User: The target is integration host factor subunit beta, from Pseudomonadota.

Target sequence: MTRSELIARLTSRYPQLIRKDTELVVAEILDAIQMTLAQGNRVEIRGFGTFALNYRSPRTGRNPKTGESVSVPEKWVPHFKAGKPLRERVDRLLLKPPHLLA

Starting binder: SGFGLLAIMAKLLIKLKKIEKEYPEKAKEKLLEALEEIKEETKKSGAPYAPEYIKIIDKAIEKAKKGDSIKEIRLIMAKAFLEELLDEIFSSQ

Predicted starting complex, target first:
């Protein structure tokens, strides 16, 4: 599902919001999550999951083309961890569709 | 109805973003003015969503008065919208 398809479905479900307003709301939600992560903070969405940064320590690696040692610097990587209610719901839905059981 | 809690919260999110854009140096002052006006209008409306909407508005007002940044207030509103949307989606199953 694309962002445009999501916006179209939301606009259809909430007819008091024209498409442009729905686009603005989706952009604001994504921006708020991105900005919070950029500040080094977590975003917990109740019943869904948590967005956070995972630390990757610096290490020495190898250039796969030359075999030479390279320094890989530390970095902070965005990560989503699904909460238990979401994981359980996905498990139930995957077991219901016959084509997924085959 | 077409005036459910999700629809009015969406309109609030859009309004707060416009205020920040129009009044970059006075954004928090203008945001507080807008939130107080919307709270009073919501009380007078008698809408079924009014008690829940007022609770969300009050939380945003509290954070603004504590000196929290506009970004933190926007996050509170965005989280509230997402959590209400998820509650509605999950309750439909």
């Amino acid at each position: 599902m694309t962002r445009s398809e999501l916006i179209a479905r939301l606009t259809s479900r909430y007819p008091q919001l024209i498409r442009k307003d729905t686009e603005l709301v989706v952009a604001e939600i994504l921006d708020a999550i991105q900005m919070t992560l950029a500040q080094g903070n977590r975003v917990e969405i109740r019943g869904f999951g948590t967005f956070a940064l995972n630390y990757r320590s610096p290490r020495t690696g190898r250039n796969p083309k030359t075999g030479e040692s390279v320094s890989v610097p530390e970095k902070w990587v965005p990560h989503f961890k699904a909460g238990k209610p979401l994981r359980e719901r996905v498990d139930r839905l995957l077991l219901k569709p016959p084509h997924l059981l085959a | 109805s077409g005036f459910g809690l999700l629809a009015i919260m969406a309109k609030l999110l859009i309004k707060l973003k416009k205020i920040e854009k129009e009044y970059p140096e006075k954004a928090k002052e203008k945001l507080l003015e807008a939130l107080e006006e919307i709270k009073e209008e919501t009380k007078k409306s008698g809408a079924p969503y009014a008690p829940e909407y007022i609770k969300i508005i009050d939380k945003a007002i509290e954070k603004a008065k504590k000196g929290d940044s506009i970004k933190e207030i926007r996050l509170i509103m965005a989280k509230a919208f997402l959590e209400e949307l998820l509650d509605e989606i999950f309750s439909s199953q």

Reply: All the structures and binding effects here are predictions, not measurements, and could be mistaken.

User: I'm worried G2H might wreck binding. Should I be?

Reply: No, it is predicted to leave binding about the same. Position 2 lies at the start of the binder's first helix, and neither glycine nor histidine makes steady contact with the target. The starting design remains the running best.

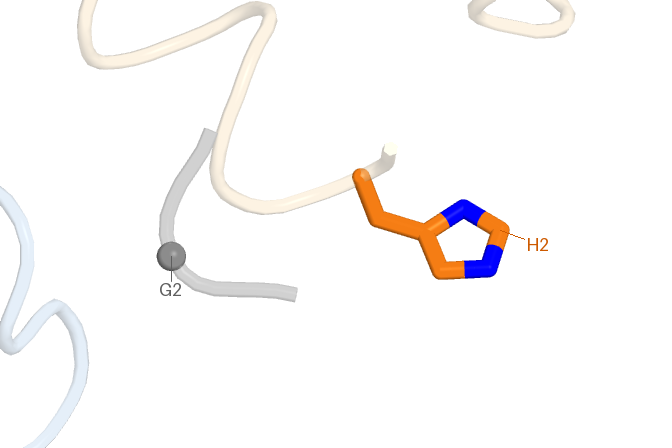
G2H, with no target residue near enough to draw; close-ups show the old side chain in gray, the new one in orange and target residues in blue. Here and below, any dashes link polar atoms that lie close in one sampled model; the text counts only contacts that most of the models share.

User: Is L86I a gain-of-affinity mutation?

Reply: Yes, predicted affinity improves. Leucine and isoleucine at this position in the binder's fourth helix both rest against the target's Phe48. Nearby, binder Phe90 gains contacts with target Pro85 and Leu86, although binder Ala10 loses target Leu17. Isoleucine branches closer to the backbone, which may settle this end of the helix more snugly. This design becomes the running best.

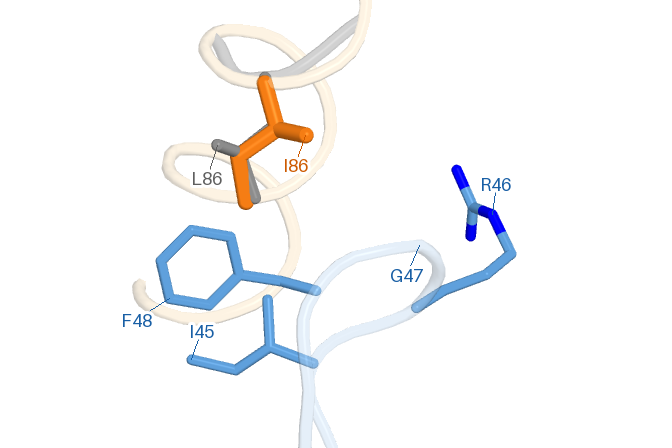
L86I beside target Ile45, Arg46, Gly47 and Phe48.

User: Is the A7G variant predicted to bind the target more strongly?

Reply: No, it is predicted to bind more weakly. Binder Ala7, in the first helix, only grazes the target's Gln16 and Leu17, as does glycine. Elsewhere, contacts shift, and the salt bridge from binder Lys11 to target Asp21 disappears. Glycine favors helices much less than alanine does, so a looser first helix is a plausible cause. The mutation is dropped.

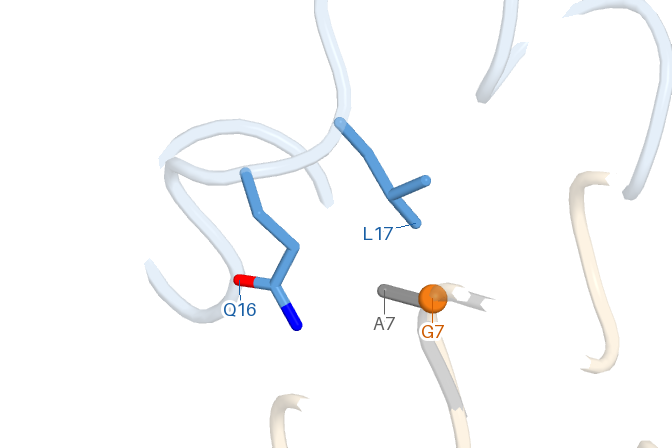
A7G with target Gln16 and Leu17.

User: How does the L75I variant compare with the running best in affinity?

Reply: It outperforms it in the predictions. In the binder's fourth helix, Leu75 lies against target Ala32, Thr36 and Val43, whereas isoleucine keeps Ala32 and trades the others for Met35. Its shape may suit this face of the target's helix better. More distant contacts also change: binder Leu85 reaches target Leu10 and binder Ser92 hydrogen-bonds to target Arg13, while the bridge from binder Lys11 is lost. The running best now carries L86I and L75I.

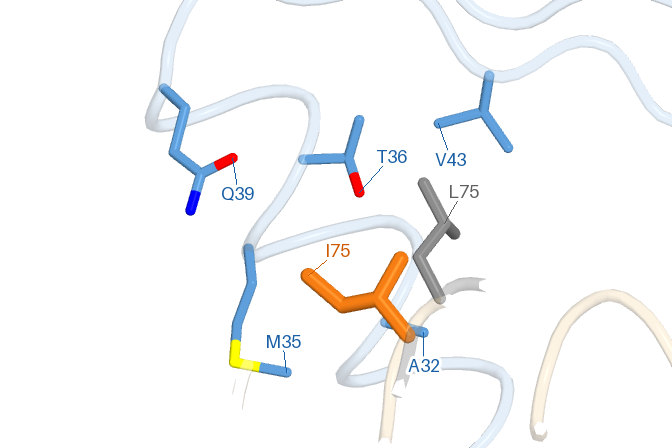
L75I among target Ala32, Met35, Thr36, Gln39 and Val43.

User: Is K44E likely to be harmful to binding?

Reply: No, it is predicted to be neutral. Position 44 is in the binder's second helix, and neither lysine nor glutamate engages the target steadily, which probably explains why reversing the charge matters so little. Lys44 stays.

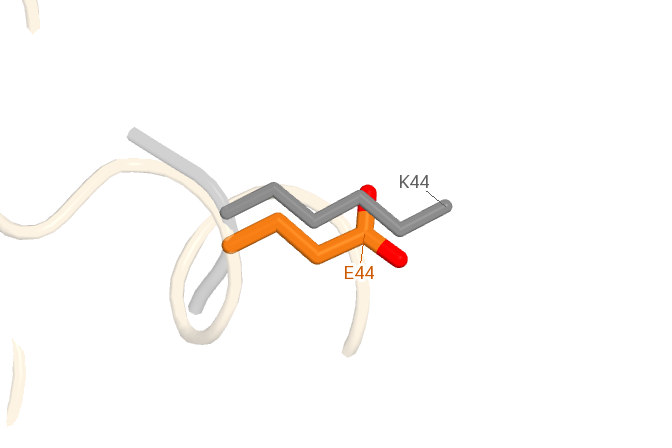
K44E, with no target residue close enough to be drawn.

User: Does L13W do anything to binding at all?

Reply: Yes, it greatly weakens predicted binding. Binder Leu13, in the first helix, meets target Val25. Tryptophan keeps that contact and adds target Leu24 and Glu28, but touching more residues need not mean fitting better. The large, rigid ring may crowd the space between the binder and this target helix. Leu13 is retained.

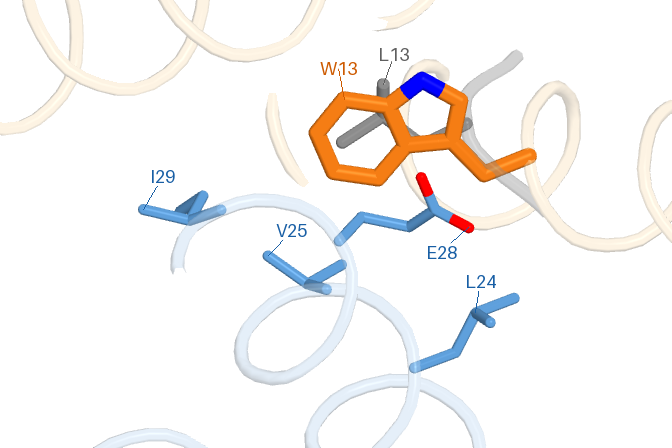
L13W against target Leu24, Val25, Glu28 and Ile29.

User: I'm worried L6F might disrupt binding. Should I be?

Reply: No, the prediction shows little change. Both leucine and phenylalanine, in the binder's first helix, lean on Tyr14 in a target loop. The site seems to accept either hydrophobic shape, with no evident reward for an aromatic ring. The running best is unchanged.

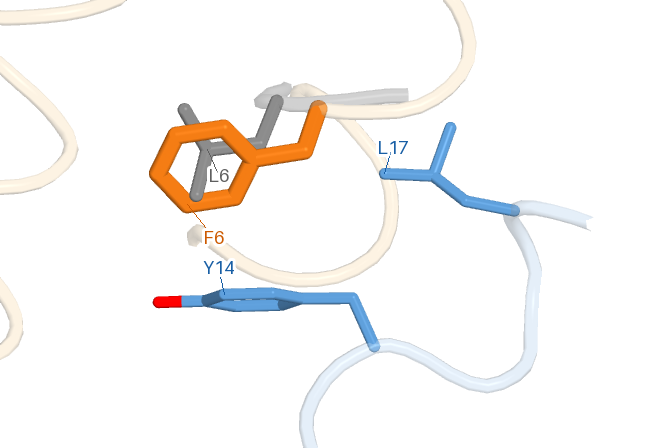
L6F near target Tyr14 and Leu17.

User: Does R74Q bring a gain in affinity?

Reply: No, predicted affinity is about the same. Arg74, in the binder's fourth helix, forms salt bridges with target Glu28 and Asp31, while the uncharged glutamine only brushes Glu28. However, binder Lys71 leaves target Met35 and pairs with Asp31, which may compensate for the lost bridges. The running best keeps Arg74.

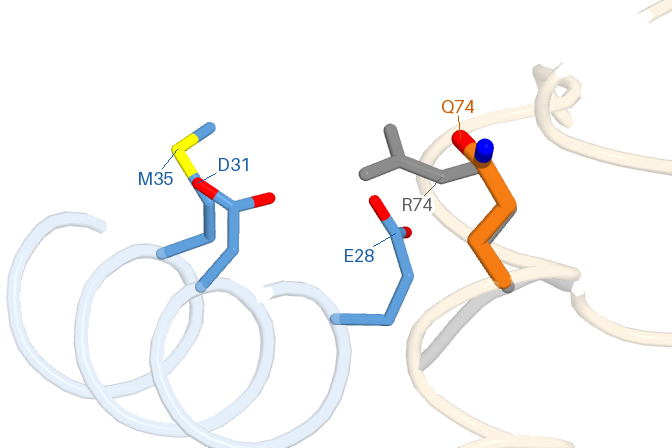
R74Q with target Glu28, Asp31 and Met35.

User: Is the F81M variant expected to bind more strongly?

Reply: No, it is expected to bind far more weakly. From the binder's fourth helix, Phe81 covers both Val25 and Ile29 on a target helix. Methionine holds only Val25, and binder Leu13 loses its own contact with that residue. A slim, flexible chain probably cannot fill this hydrophobic patch as the broad ring does. Phe81 stays.

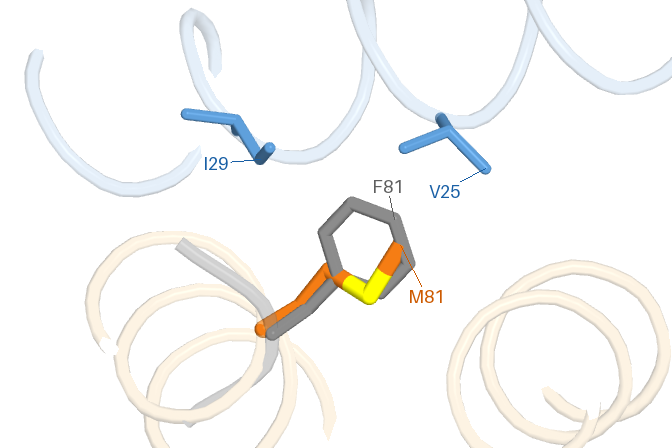
F81M facing target Val25 and Ile29.

User: Where does the E88L variant stand against the running best?

Reply: It matches it closely in predicted affinity. Glu88, late in the binder's fourth helix, makes only glancing contact with target Arg13 and Tyr14 in the running best, and leucine just skims Tyr14. Neither the charge nor a hydrophobic replacement seems to contribute much here. The mutation is not carried forward.

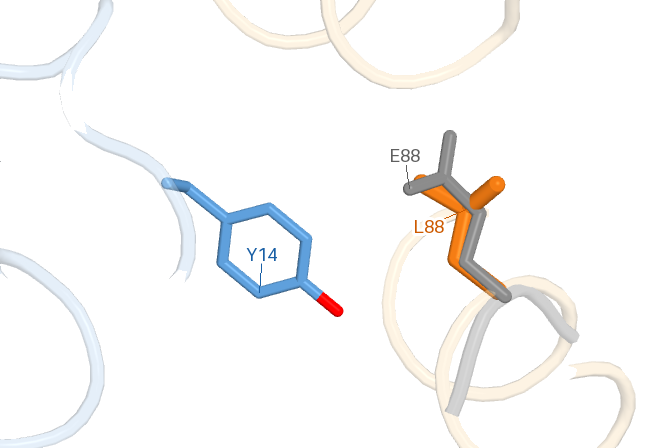
E88L next to target Tyr14.

User: Is I86V likely to hurt binding?

Reply: No, it is likely neutral, according to the prediction. Valine keeps the binder's contact with target Phe48 and also touches Gly47. It is smaller than isoleucine but shares the branch next to the backbone, so that shape may matter more here than length. Ile86 remains in the running best.

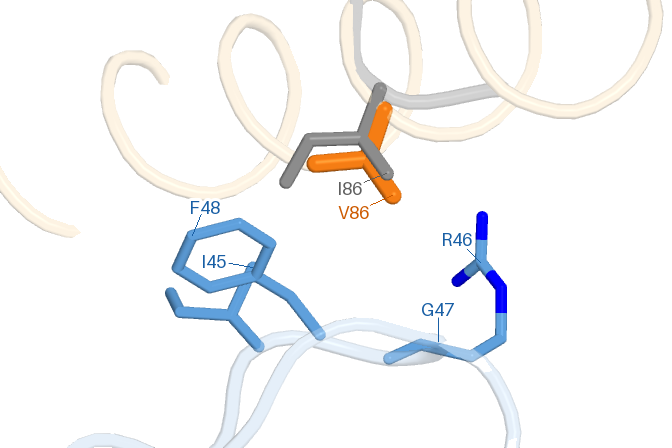
I86V beside target Ile45, Arg46, Gly47 and Phe48.

User: Does K71S have any effect on binding?

Reply: Yes, it weakens predicted binding. Lys71, early in the binder's fourth helix, lies against target Met35, probably through its long hydrocarbon stem. The short serine loses that contact and only grazes target Gln39. Binder Ile75 also comes away from Met35, and the hydrogen bond from binder Ser92 to target Arg13 disappears. Lys71 is kept.

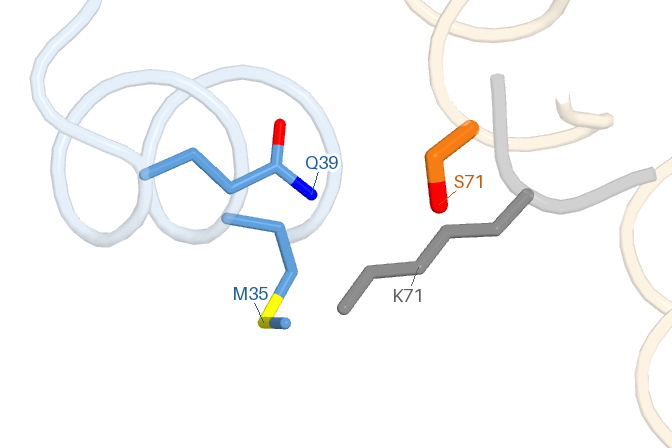
K71S near target Met35 and Gln39.

User: I'm worried A78Y might ruin binding. Should I be?

Reply: Yes, binding is predicted to worsen sharply. Ala78, in the binder's fourth helix, lightly touches target Glu28, Ile29 and Ala32. With tyrosine, the complex cannot be modelled confidently, so there are no reliable new contacts to compare. The likeliest reading is that the helices approach too closely here to admit a large ring. Ala78 stays.

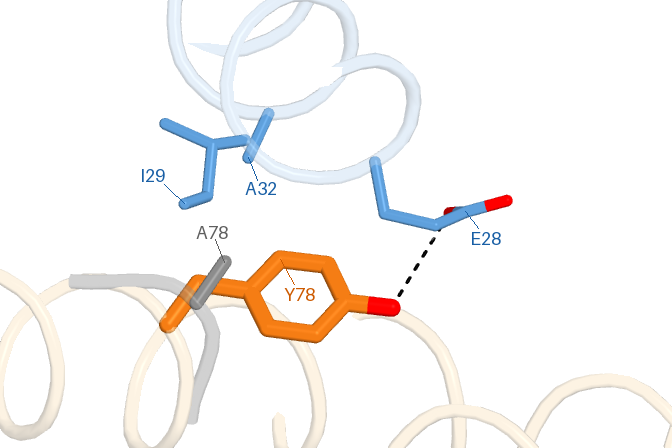
A78Y with target Glu28, Ile29 and Ala32.

User: Is K71E an affinity-raising mutation?

Reply: No, it reduces predicted affinity. Where binder Lys71 rests on target Met35, glutamate makes only faint contact with Met35 and Gln39, and binder Ile75 again loses Met35. A negative charge near target Asp31 may be unwelcome, but neutral serine also fares worse. Losing lysine's reach, its positive charge or both would fit the two results. The running best stands.

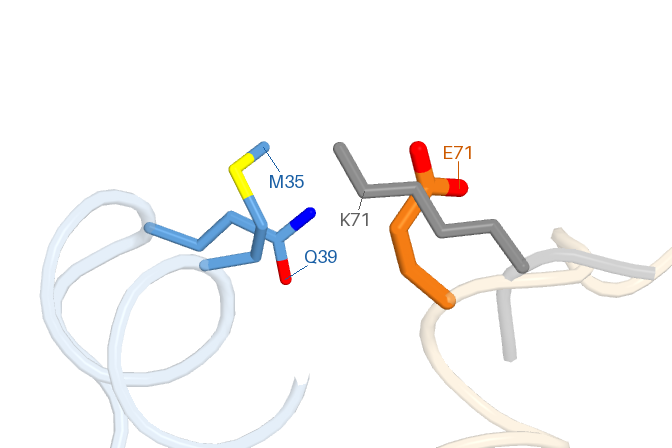
K71E near target Met35 and Gln39.

User: Is the E83D variant predicted to bind more tightly?

Reply: No, its predicted binding is weaker. Glu83, in the binder's fourth helix, forms a salt bridge with target Arg46, hydrogen-bonds to that residue's backbone and lies against Ile45 on the adjoining strand. Aspartate preserves the Arg46 interactions but, being one carbon shorter, loses Ile45. That suggests length matters as well as charge. Glu83 is retained.

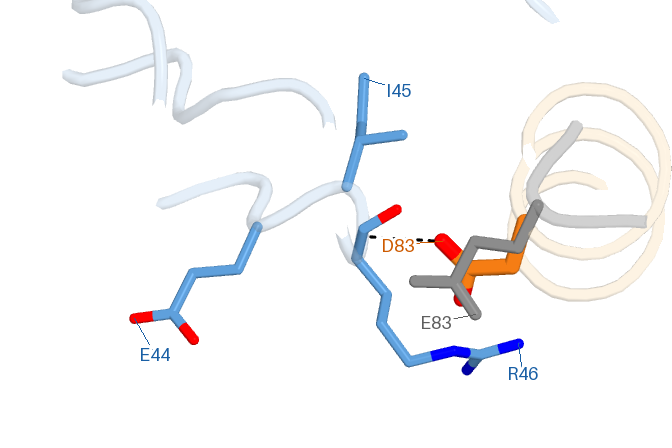
E83D alongside target Glu44, Ile45 and Arg46.

User: How does the I14T variant compare with the running best?

Reply: It falls far short in predicted affinity. Ile14, in the binder's first helix, sits against target Asp21 and Leu24, while the smaller, polar threonine scarcely reaches Leu24. Other contacts rearrange: binder Leu6 and Met9 meet target Val25, and binder Arg74 loses its bridge to target Asp31. The first helix may slip without this hydrophobic anchor. The mutation is dropped.

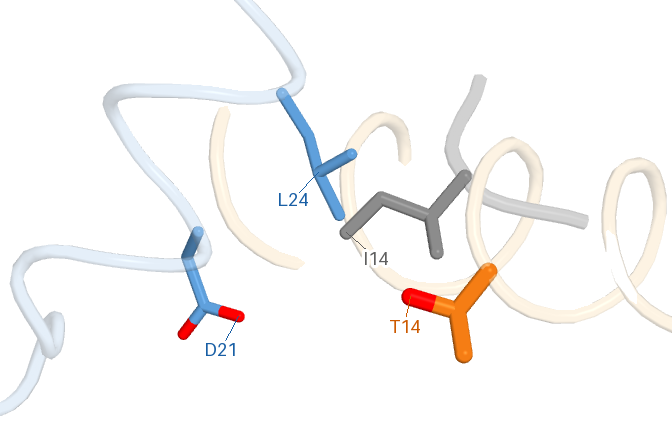
I14T with target Asp21 and Leu24.

User: Which design is best overall?

Reply: The one carrying L75I and L86I. It is predicted to bind far better than the starting design, and its interface is modelled with confidence.

Final binder: SGFGLLAIMAKLLIKLKKIEKEYPEKAKEKLLEALEEIKEETKKSGAPYAPEYIKIIDKAIEKAKKGDSIKEIRIIMAKAFLEELIDEIFSSQ

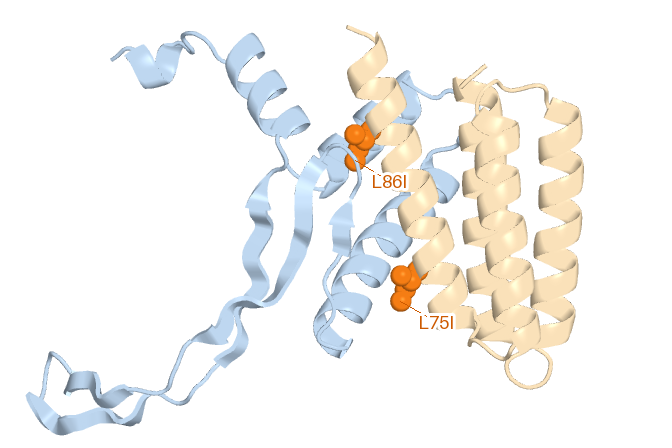
The whole final complex, with the target in pale blue, the binder in pale orange and the side chains that differ from the start as orange spheres.

User: What does this target want from a binder?

Reply: The predictions favor closely fitted hydrophobic side chains on the binder's first and fourth helices. They prefer the binder's Phe81 ring over target Val25 and Ile29, with binder Leu13 on Val25 and binder Ile14 on target Leu24. Isoleucine is favored over leucine at binder position 75, against target Ala32 and Met35, and at binder position 86, against target Phe48, where valine does about as well. Binder Leu82 and Leu85 also contribute modelled contacts, though neither is varied here.

Among the binder's charged residues, the predictions favor long ones: Lys71 beside target Met35, and Glu83 spanning target Ile45 and Arg46. Binder positions 2, 6, 44, 74 and 88 each tolerate the one replacement tried.

The changes to avoid in the binder, on these predictions, are bulky rings at 13 or 78, methionine at 81, threonine at 14, glycine at 7, serine or glutamate at 71, and aspartate at 83.